# Editing a nanobody against a DUF5753 domain-containing protein

Target, a DUF5753 domain-containing protein from Streptomycetaceae: MPYISLEESASGVTDYSCTFLMGLLQTPEYAAAVMRASFPRETEDQIKERVELRMRRQAVLERDDPPLLWVIVHEAVLRTAVGGAAVMVGQIDHLMVLMQSPHVTLQVLPYKAGAAPSHLPFTLLALDGKPHAVYAETPTHGGQVDKTPSVVASAVNMFDRLRMAACSEEESLVLIRKIMEDHAK

Starting nanobody (VHH): QVQLVESGGGSVQPGESLRLSCQASGRLSSFATMAWYRQAPGKQRELVARIYRSDFAEYGDSAWGRFTISRDNTRNTVYLQMTSLNVEDTAVYYCNGEKPRIYIYDEDYDYWGRGTQVTVSS

Predicted starting complex, target first:
Amino acid sequence: MPYISLEESASGVTDYSCTFLMGLLQTPEYAAAVMRASFPRETEDQIKERVELRMRRQAVLERDDPPLLWVIVHEAVLRTAVGGAAVMVGQIDHLMVLMQSPHVTLQVLPYKAGAAPSHLPFTLLALDGKPHAVYAETPTHGGQVDKTPSVVASAVNMFDRLRMAACSEEESLVLIRKIMEDHAK
Amino acid sequence: QVQLVESGGGSVQPGESLRLSCQASGRLSSFATMAWYRQAPGKQRELVARIYRSDFAEYGDSAWGRFTISRDNTRNTVYLQMTSLNVEDTAVYYCNGEKPRIYIYDEDYDYWGRGTQVTVSS
């Protein structure tokens, strides 16, 4: 599992989420809902195993020197009722708690920003403070890690454009709270 | 083992106010949610209010606009401020705490107090 090893040793993790929240941010209930949708013929025990593996990966956030995590989440991700309203309220609450950490930056790319600079999600991994690899999933062939310098540089530039289009952290928190209220009704 | 102890119940007249308190023996911040439920005689237990770690709060239909849930992490206490009480608010009120569920499997994550009686009568 080359991606998970890179994630565990990263000094920084940068992510753009436009369909589902990245795995490091997911509650068990949210993760289970995503996996049931992706693997509709698997048993509950098989889904439980996938969820447990994903939750174990999150230990990287709890170590003494966690990576710097910078996430831009499209508004649509937060408004999609993954697992239903109760799951989303708990998931968004978890994000707001994570945002209190000095190691976590979370911004929302709002609907009013229009066409996003990227229509595909991706993750940048930094080692020793330097961009090192890009991870992107495909709809049919799983994820791929690319360490090619020009590909990494392209992803850095794309994230910079996403950052410029996103709400500030303060504006993002206001919007996130509103979306949480909308799910709770 | 975490214990939840309610206090502040009692008998009041319609229109009066009460404040319920729920003291946790452990750190309140270790719970994903804290909540108040109530059960009137012959009725099913129903949600009154829930508060999340971000201080976001949800209210049951019967409580909306009249009751306020809040918490004080330094005192490990959750409060329910009840105003404009009426006879239909007569019930046993229970404090509930749910720990974060890390995995989808059976673990003790759901904690309940023994309840405190609130009686509204003239």

The site was mostly helical. The binder's CDR2 lay against target V89, D93, M96, V97, M180, E181 and A184, while CDR3 reached target K48 and E52. Numbering is sequential along each chain rather than by an antibody scheme. None of these binders was made or assayed, so all structures and binding effects are predictions.

## Step 1: A32->I/I102->S/Y103->N

Predicted affinity was essentially unchanged, and the starting design remained the current lead. In CDR3, N103 hydrogen-bonded to target E52, where tyrosine had packed, and also rested against target K48. Binder positions 32 (CDR1) and 102 only grazed the target with either side chain.

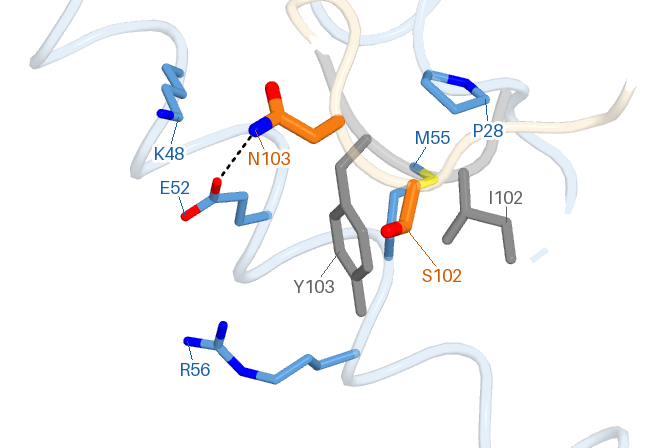
Y103->N and I102->S near target P28, K48, E52 and M55, with old side chains gray, new ones orange and target residues blue. In every panel, a dashed line is a polar contact in that particular model; the description keeps to bonds found in a majority of the models.

## Step 2: Y52->F/R53->F/Y103->R/I104->V

Predicted affinity fell sharply, and the edits were discarded. No reliable pose emerged. In CDR2, Y52 had packed against target V89, D93 and M180, and R53 against V97. Two phenylalanines removed polar groups near the acidic D93, a possible cost inseparable from the CDR3 edits.

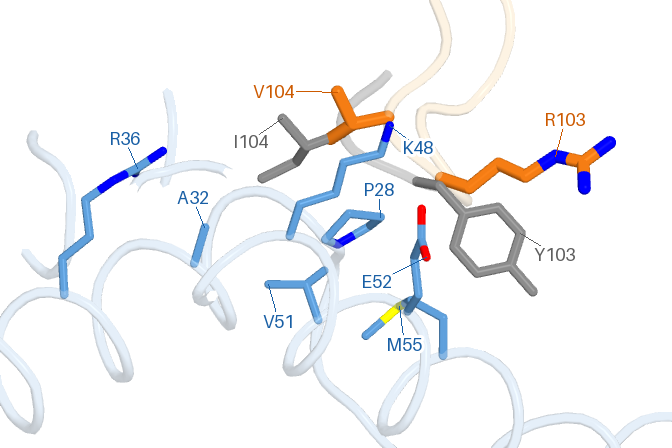
Y103->R and I104->V laid onto the earlier pose, near target A32, K48, V51 and E52.

## Step 3: A32->H/Y103->W/Y105->L

This set was predicted to diminish binding and was dropped. Binder H32 reached target G90, W103 packed on target I47, K48 and V51 instead of E52, and I102 met target E29. L105, however, lost the tyrosine's contact with target K48, which may have outweighed the new packing.

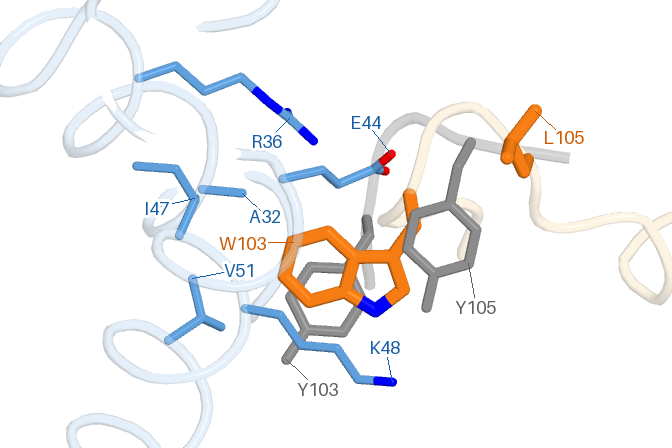
Y103->W and Y105->L near target I47, K48 and V51, with the old binder laid onto the new pose.

## Step 4: I102->R/I104->W

These CDR3 edits were predicted to boost binding, and the variant became the current lead. I104 had only brushed the target, whereas W104 packed against target E29, A32, I47, K48 and V51. The broad indole plausibly covered both small nonpolar residues and the carbon stems of charged ones. R102 stayed peripheral, though its charge may have contributed.

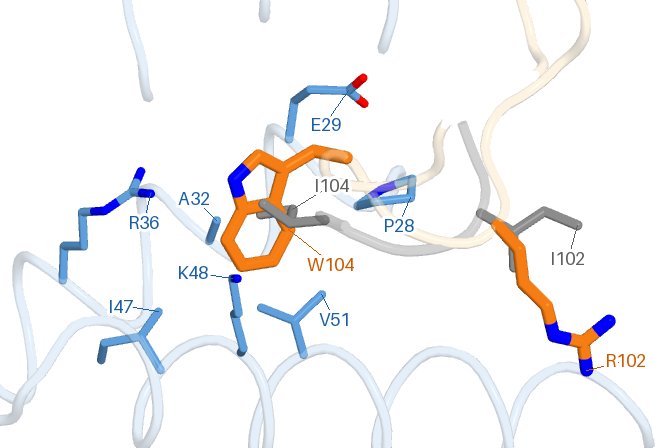
I104->W and I102->R near target E29, A32, I47, K48 and V51.

## Step 5: R53->L/R102->L

Predicted affinity fell, so both arginines stayed. L53 made a backbone hydrogen bond to target D93 but gave up packing on V97, while L102 settled against target P28 and E29. The pose shifted: Y103 traded target E52 for R36, F56 left target A184, and W104 left target E29.

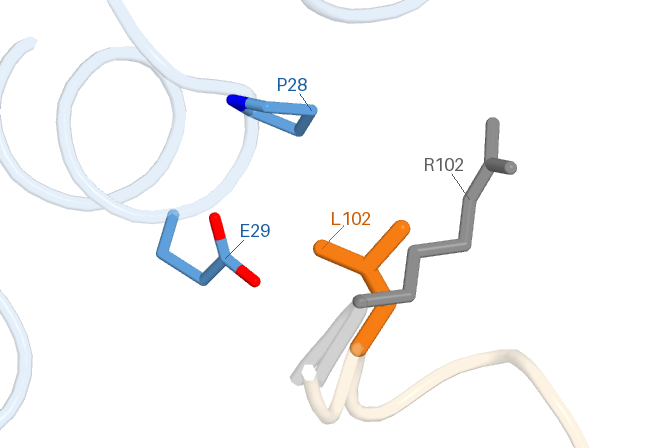
R102->L beside target P28 and E29, with the old binder laid onto the new pose.

## Step 6: F56->G/Y105->F

The pair was predicted to diminish binding greatly and was rejected. The variant could not be placed with confidence. Glycine removed the CDR2 ring that had covered target V89, M180, E181 and A184, probably leaving a largely nonpolar patch bare. Position 105 also lost its hydroxyl beside target K48.

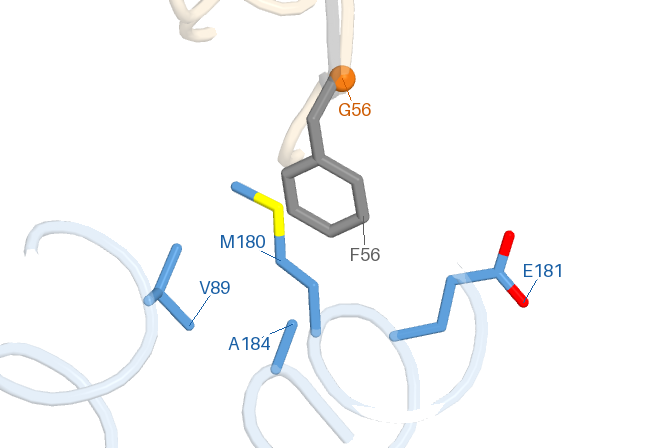
F56->G laid onto the earlier pose, near target V89, M180, E181 and A184.

## Step 7: Y52->D/Y103->R/W104->I

Predicted affinity fell steeply, leaving the current lead in place. The binding geometry was uncertain. Aspartate would put a negative charge where Y52 had packed against target V89 and D93, inviting repulsion. CDR3 simultaneously gave up two rings, including that of Y103 on target E52 and M55.

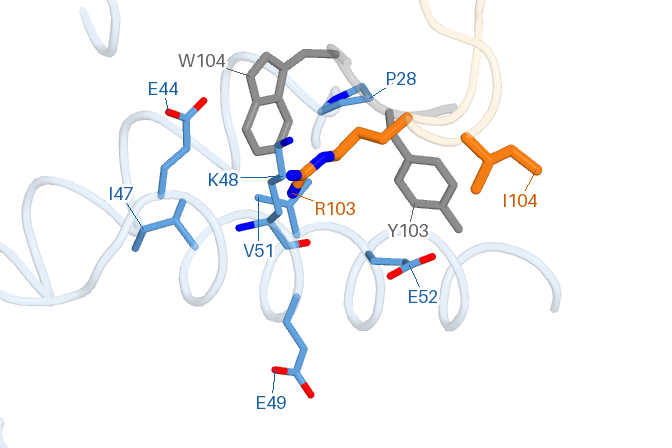
Y103->R and W104->I laid onto the earlier pose, near target I47, K48, V51 and E52.

## Step 8: Y52->F/S54->N/F56->Y/Y105->L

A large fall in predicted affinity ruled out this set. No trustworthy pose was found. S54 had hydrogen-bonded to target D93 through backbone and side chain while packing on M96, an arrangement that asparagine may be too large to keep. Any of the three tyrosine or phenylalanine edits could also have contributed.

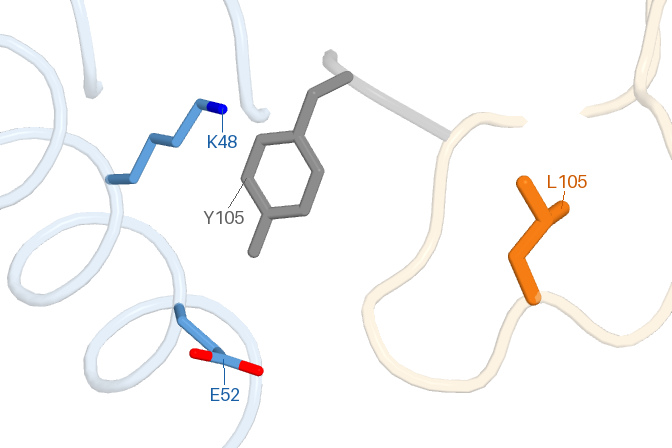
Y105->L laid onto the earlier pose, near target K48 and E52.

## Step 9: A32->I/Y52->Q/S54->R

These edits were predicted to diminish binding severely and were abandoned. The complex could not be modelled reliably. Glutamine removed a ring from target V89, and arginine may have crowded the serine's place by target D93 and M96. Binder I32 had been tolerated in step 1, making CDR2 the likelier cause.

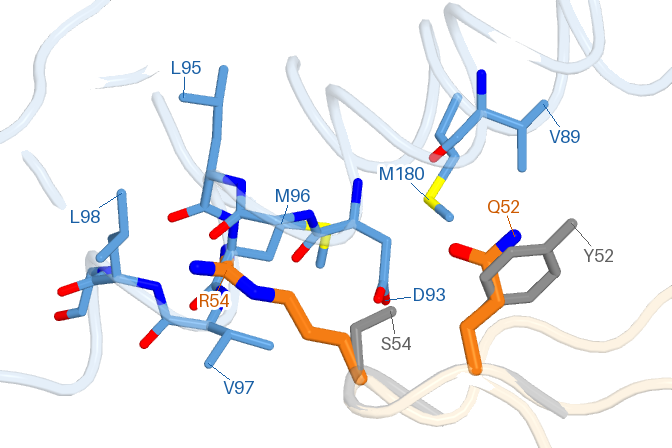
S54->R and Y52->Q laid onto the earlier pose, near target V89, D93, M96 and V97.

## Step 10: P100->Y/R101->G/W104->I

Predicted affinity rose, and this variant became the current lead. Y100 packed against target T27 and P28, where proline had made no lasting contact. G101 formed a backbone hydrogen bond to target E29, and the restored I104 retained packing on target E29, A32 and V51.

Y105 replaced Y103 on target E52, D106 formed a salt bridge with target K48, and the R53 backbone bonded to target D93. Exchanging a rigid proline and adding a flexible glycine may have let CDR3 fit well without tryptophan.

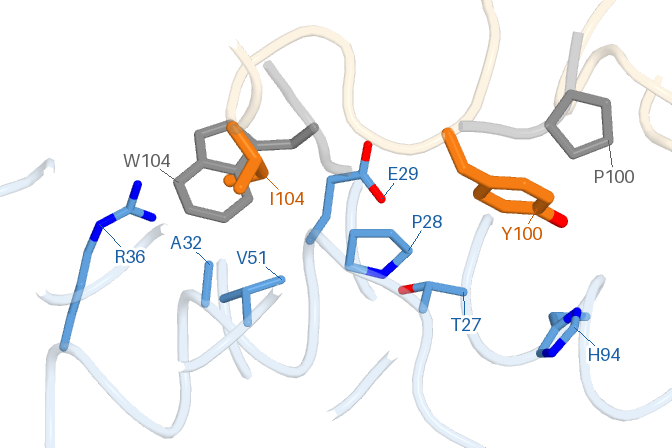
W104->I and P100->Y near target T27, P28, E29, A32 and V51.

## Step 11: G101->A/I104->F/Y105->N

The combination was predicted to diminish binding and was not kept. A101 lost the backbone bond to target E29, and N105 lost the tyrosine's packing on target P28, V51 and E52. F104 lay on target E52 and M55 instead of E29, A32 and V51, apparently without compensating.

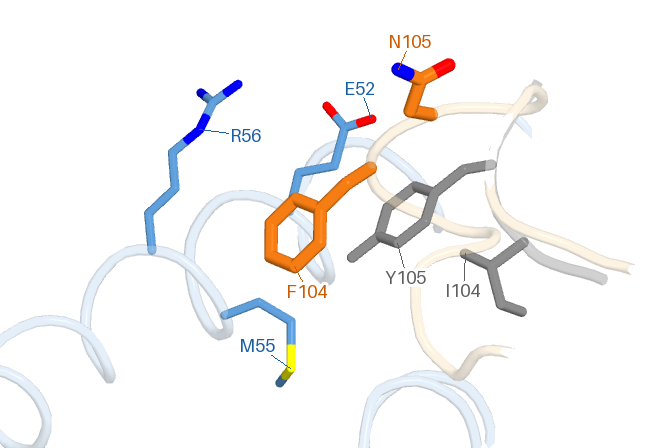
I104->F and Y105->N near target E52, M55 and R56, with the old binder laid onto the new pose.

## Step 12: S54->P/F56->W/I104->F/D106->P

Predicted affinity fell markedly, and the current lead stood. No dependable pose resulted. Proline lacks both a hydroxyl and a backbone NH, so P54 could not reproduce serine's bonding to target D93. P106 removed the charge paired with target K48, and positions 56 and 104 both became bulkier.

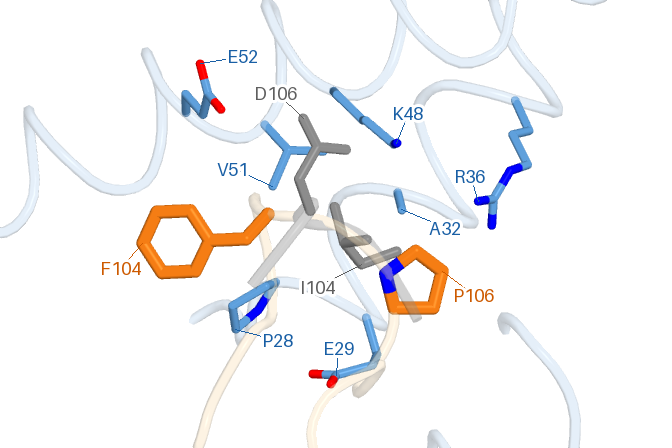
I104->F and D106->P laid onto the earlier pose, near target A32, K48 and V51.

## Step 13: D55->G/E58->M/Y103->F/D110->A

This set was predicted to boost binding and became the current lead. In CDR2, M58 packed on target A184, which glutamate had only skimmed, and Y52 gained contact with target G90. G55, F103 and A110 made no persistent contacts. Methionine suits a nonpolar neighbor, and shedding three negative charges may have helped at a site rich in acidic residues.

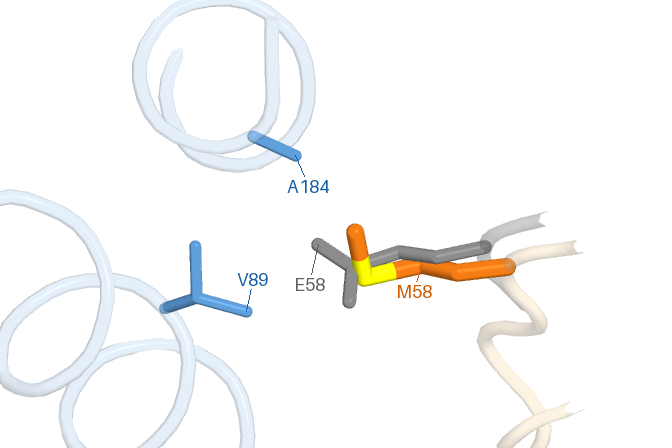
E58->M beside target V89 and A184.

## Step 14: Y100->A/Y105->F

Predicted affinity fell sharply, so both tyrosines were retained. A100 lost the packing on target T27 and P28. F105 lay against target E44, away from the tyrosine's partners P28, K48, V51 and E52. Either the missing ring or the missing hydroxyl could have unseated CDR3.

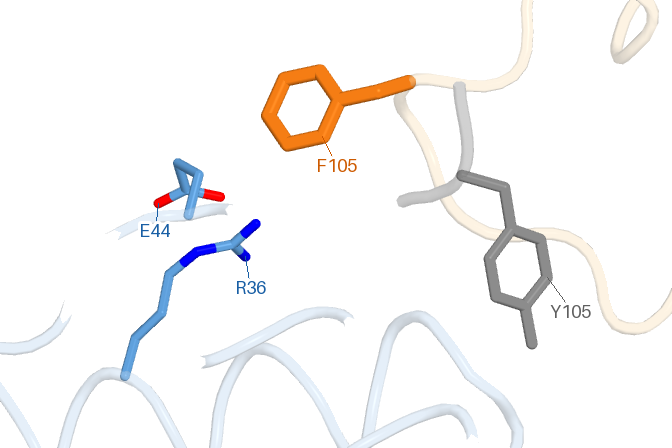
Y105->F near target R36 and E44, with the old binder laid onto the new pose.

## Step 15: R53->L/Y100->P/I104->A

The three edits were predicted to diminish binding substantially and were discarded. L53 kept the backbone bond to target D93 but lost arginine's hydrogen bond to H94 and packing on V97. P100 and A104 made no stable contacts, and Y105 left target V51. A new backbone bond from R102 to target E29 seemed insufficient compensation.

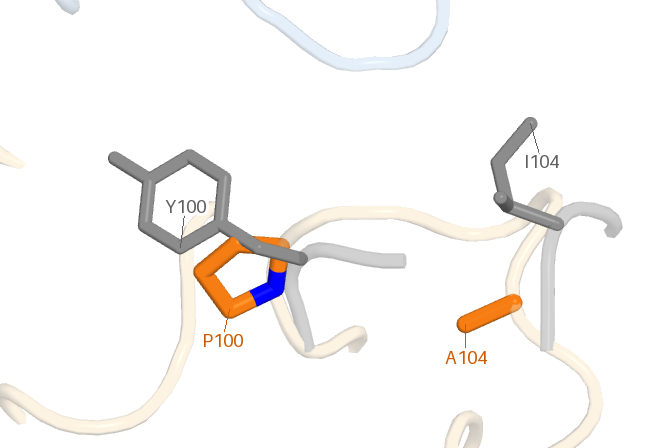
I104->A and Y100->P, with the old binder laid onto the new pose and no target residue close enough to draw.

## Step 16: T33->S/R53->L/Y100->P/I104->A

Predicted affinity again fell far below that of the current lead, which was kept. Adding S33 in CDR1, a position without steady contact, did not rescue the previous step's edits. Their direct losses recurred, and Y52, F56 and Y105 left target G90, V89 and E52, respectively. F103 gained target A32, and R102 again bonded to target E29.

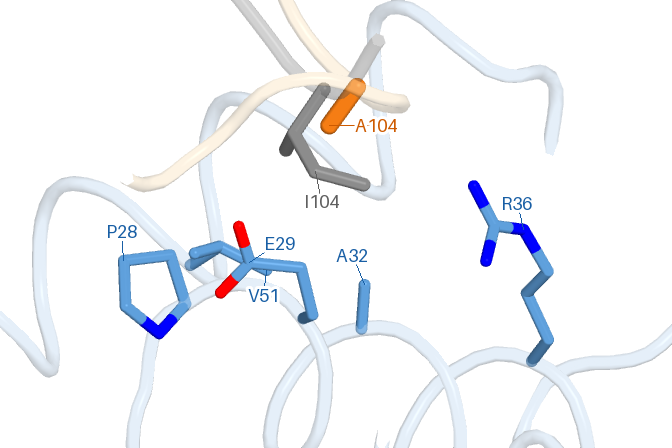
I104->A near target P28, E29, A32 and V51.

## The final design and what the target favors

The best design came from step 13 and had a confidently modelled interface, with predicted affinity far above the start. It carried D55->G/E58->M/P100->Y/R101->G/I102->R/Y103->F/D110->A.

Final sequence: QVQLVESGGGSVQPGESLRLSCQASGRLSSFATMAWYRQAPGKQRELVARIYRSGFAMYGDSAWGRFTISRDNTRNTVYLQMTSLNVEDTAVYYCNGEKYGRFIYDEDYAYWGRGTQVTVSS

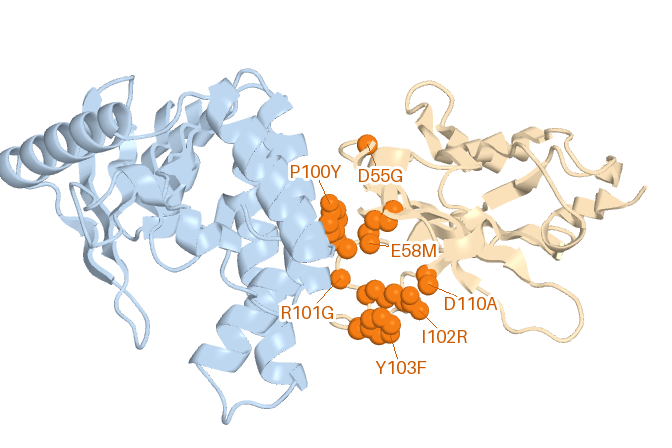
The final complex, with the target pale blue, the binder pale orange and side chains differing from the start as orange spheres.

Because edits always came in groups, individual preferences are inferences. In CDR2, the predictions favored aromatic Y52 on target V89, G90 and D93; long, polar R53 reaching target H94 and V97; and small S54 hydrogen-bonding to target D93. Nonpolar F56 and M58 covered the patch around target A184.

In CDR3, they favored a ring at 100 on target T27 and P28, glycine at 101 bonding to target E29, and a sizeable hydrophobic side chain at 104 on target A32 and V51. Y105 spanned target P28, K48, V51 and E52, and acidic D106 paired with target K48. Positions 102 and 103 appeared more tolerant.

The predictions argued against replacing binder Y52, S54 or F56, since every such variant lacked a reliable pose. They also disfavored leucine at 53, alanine at 100 or 104, and every replacement tried for Y105.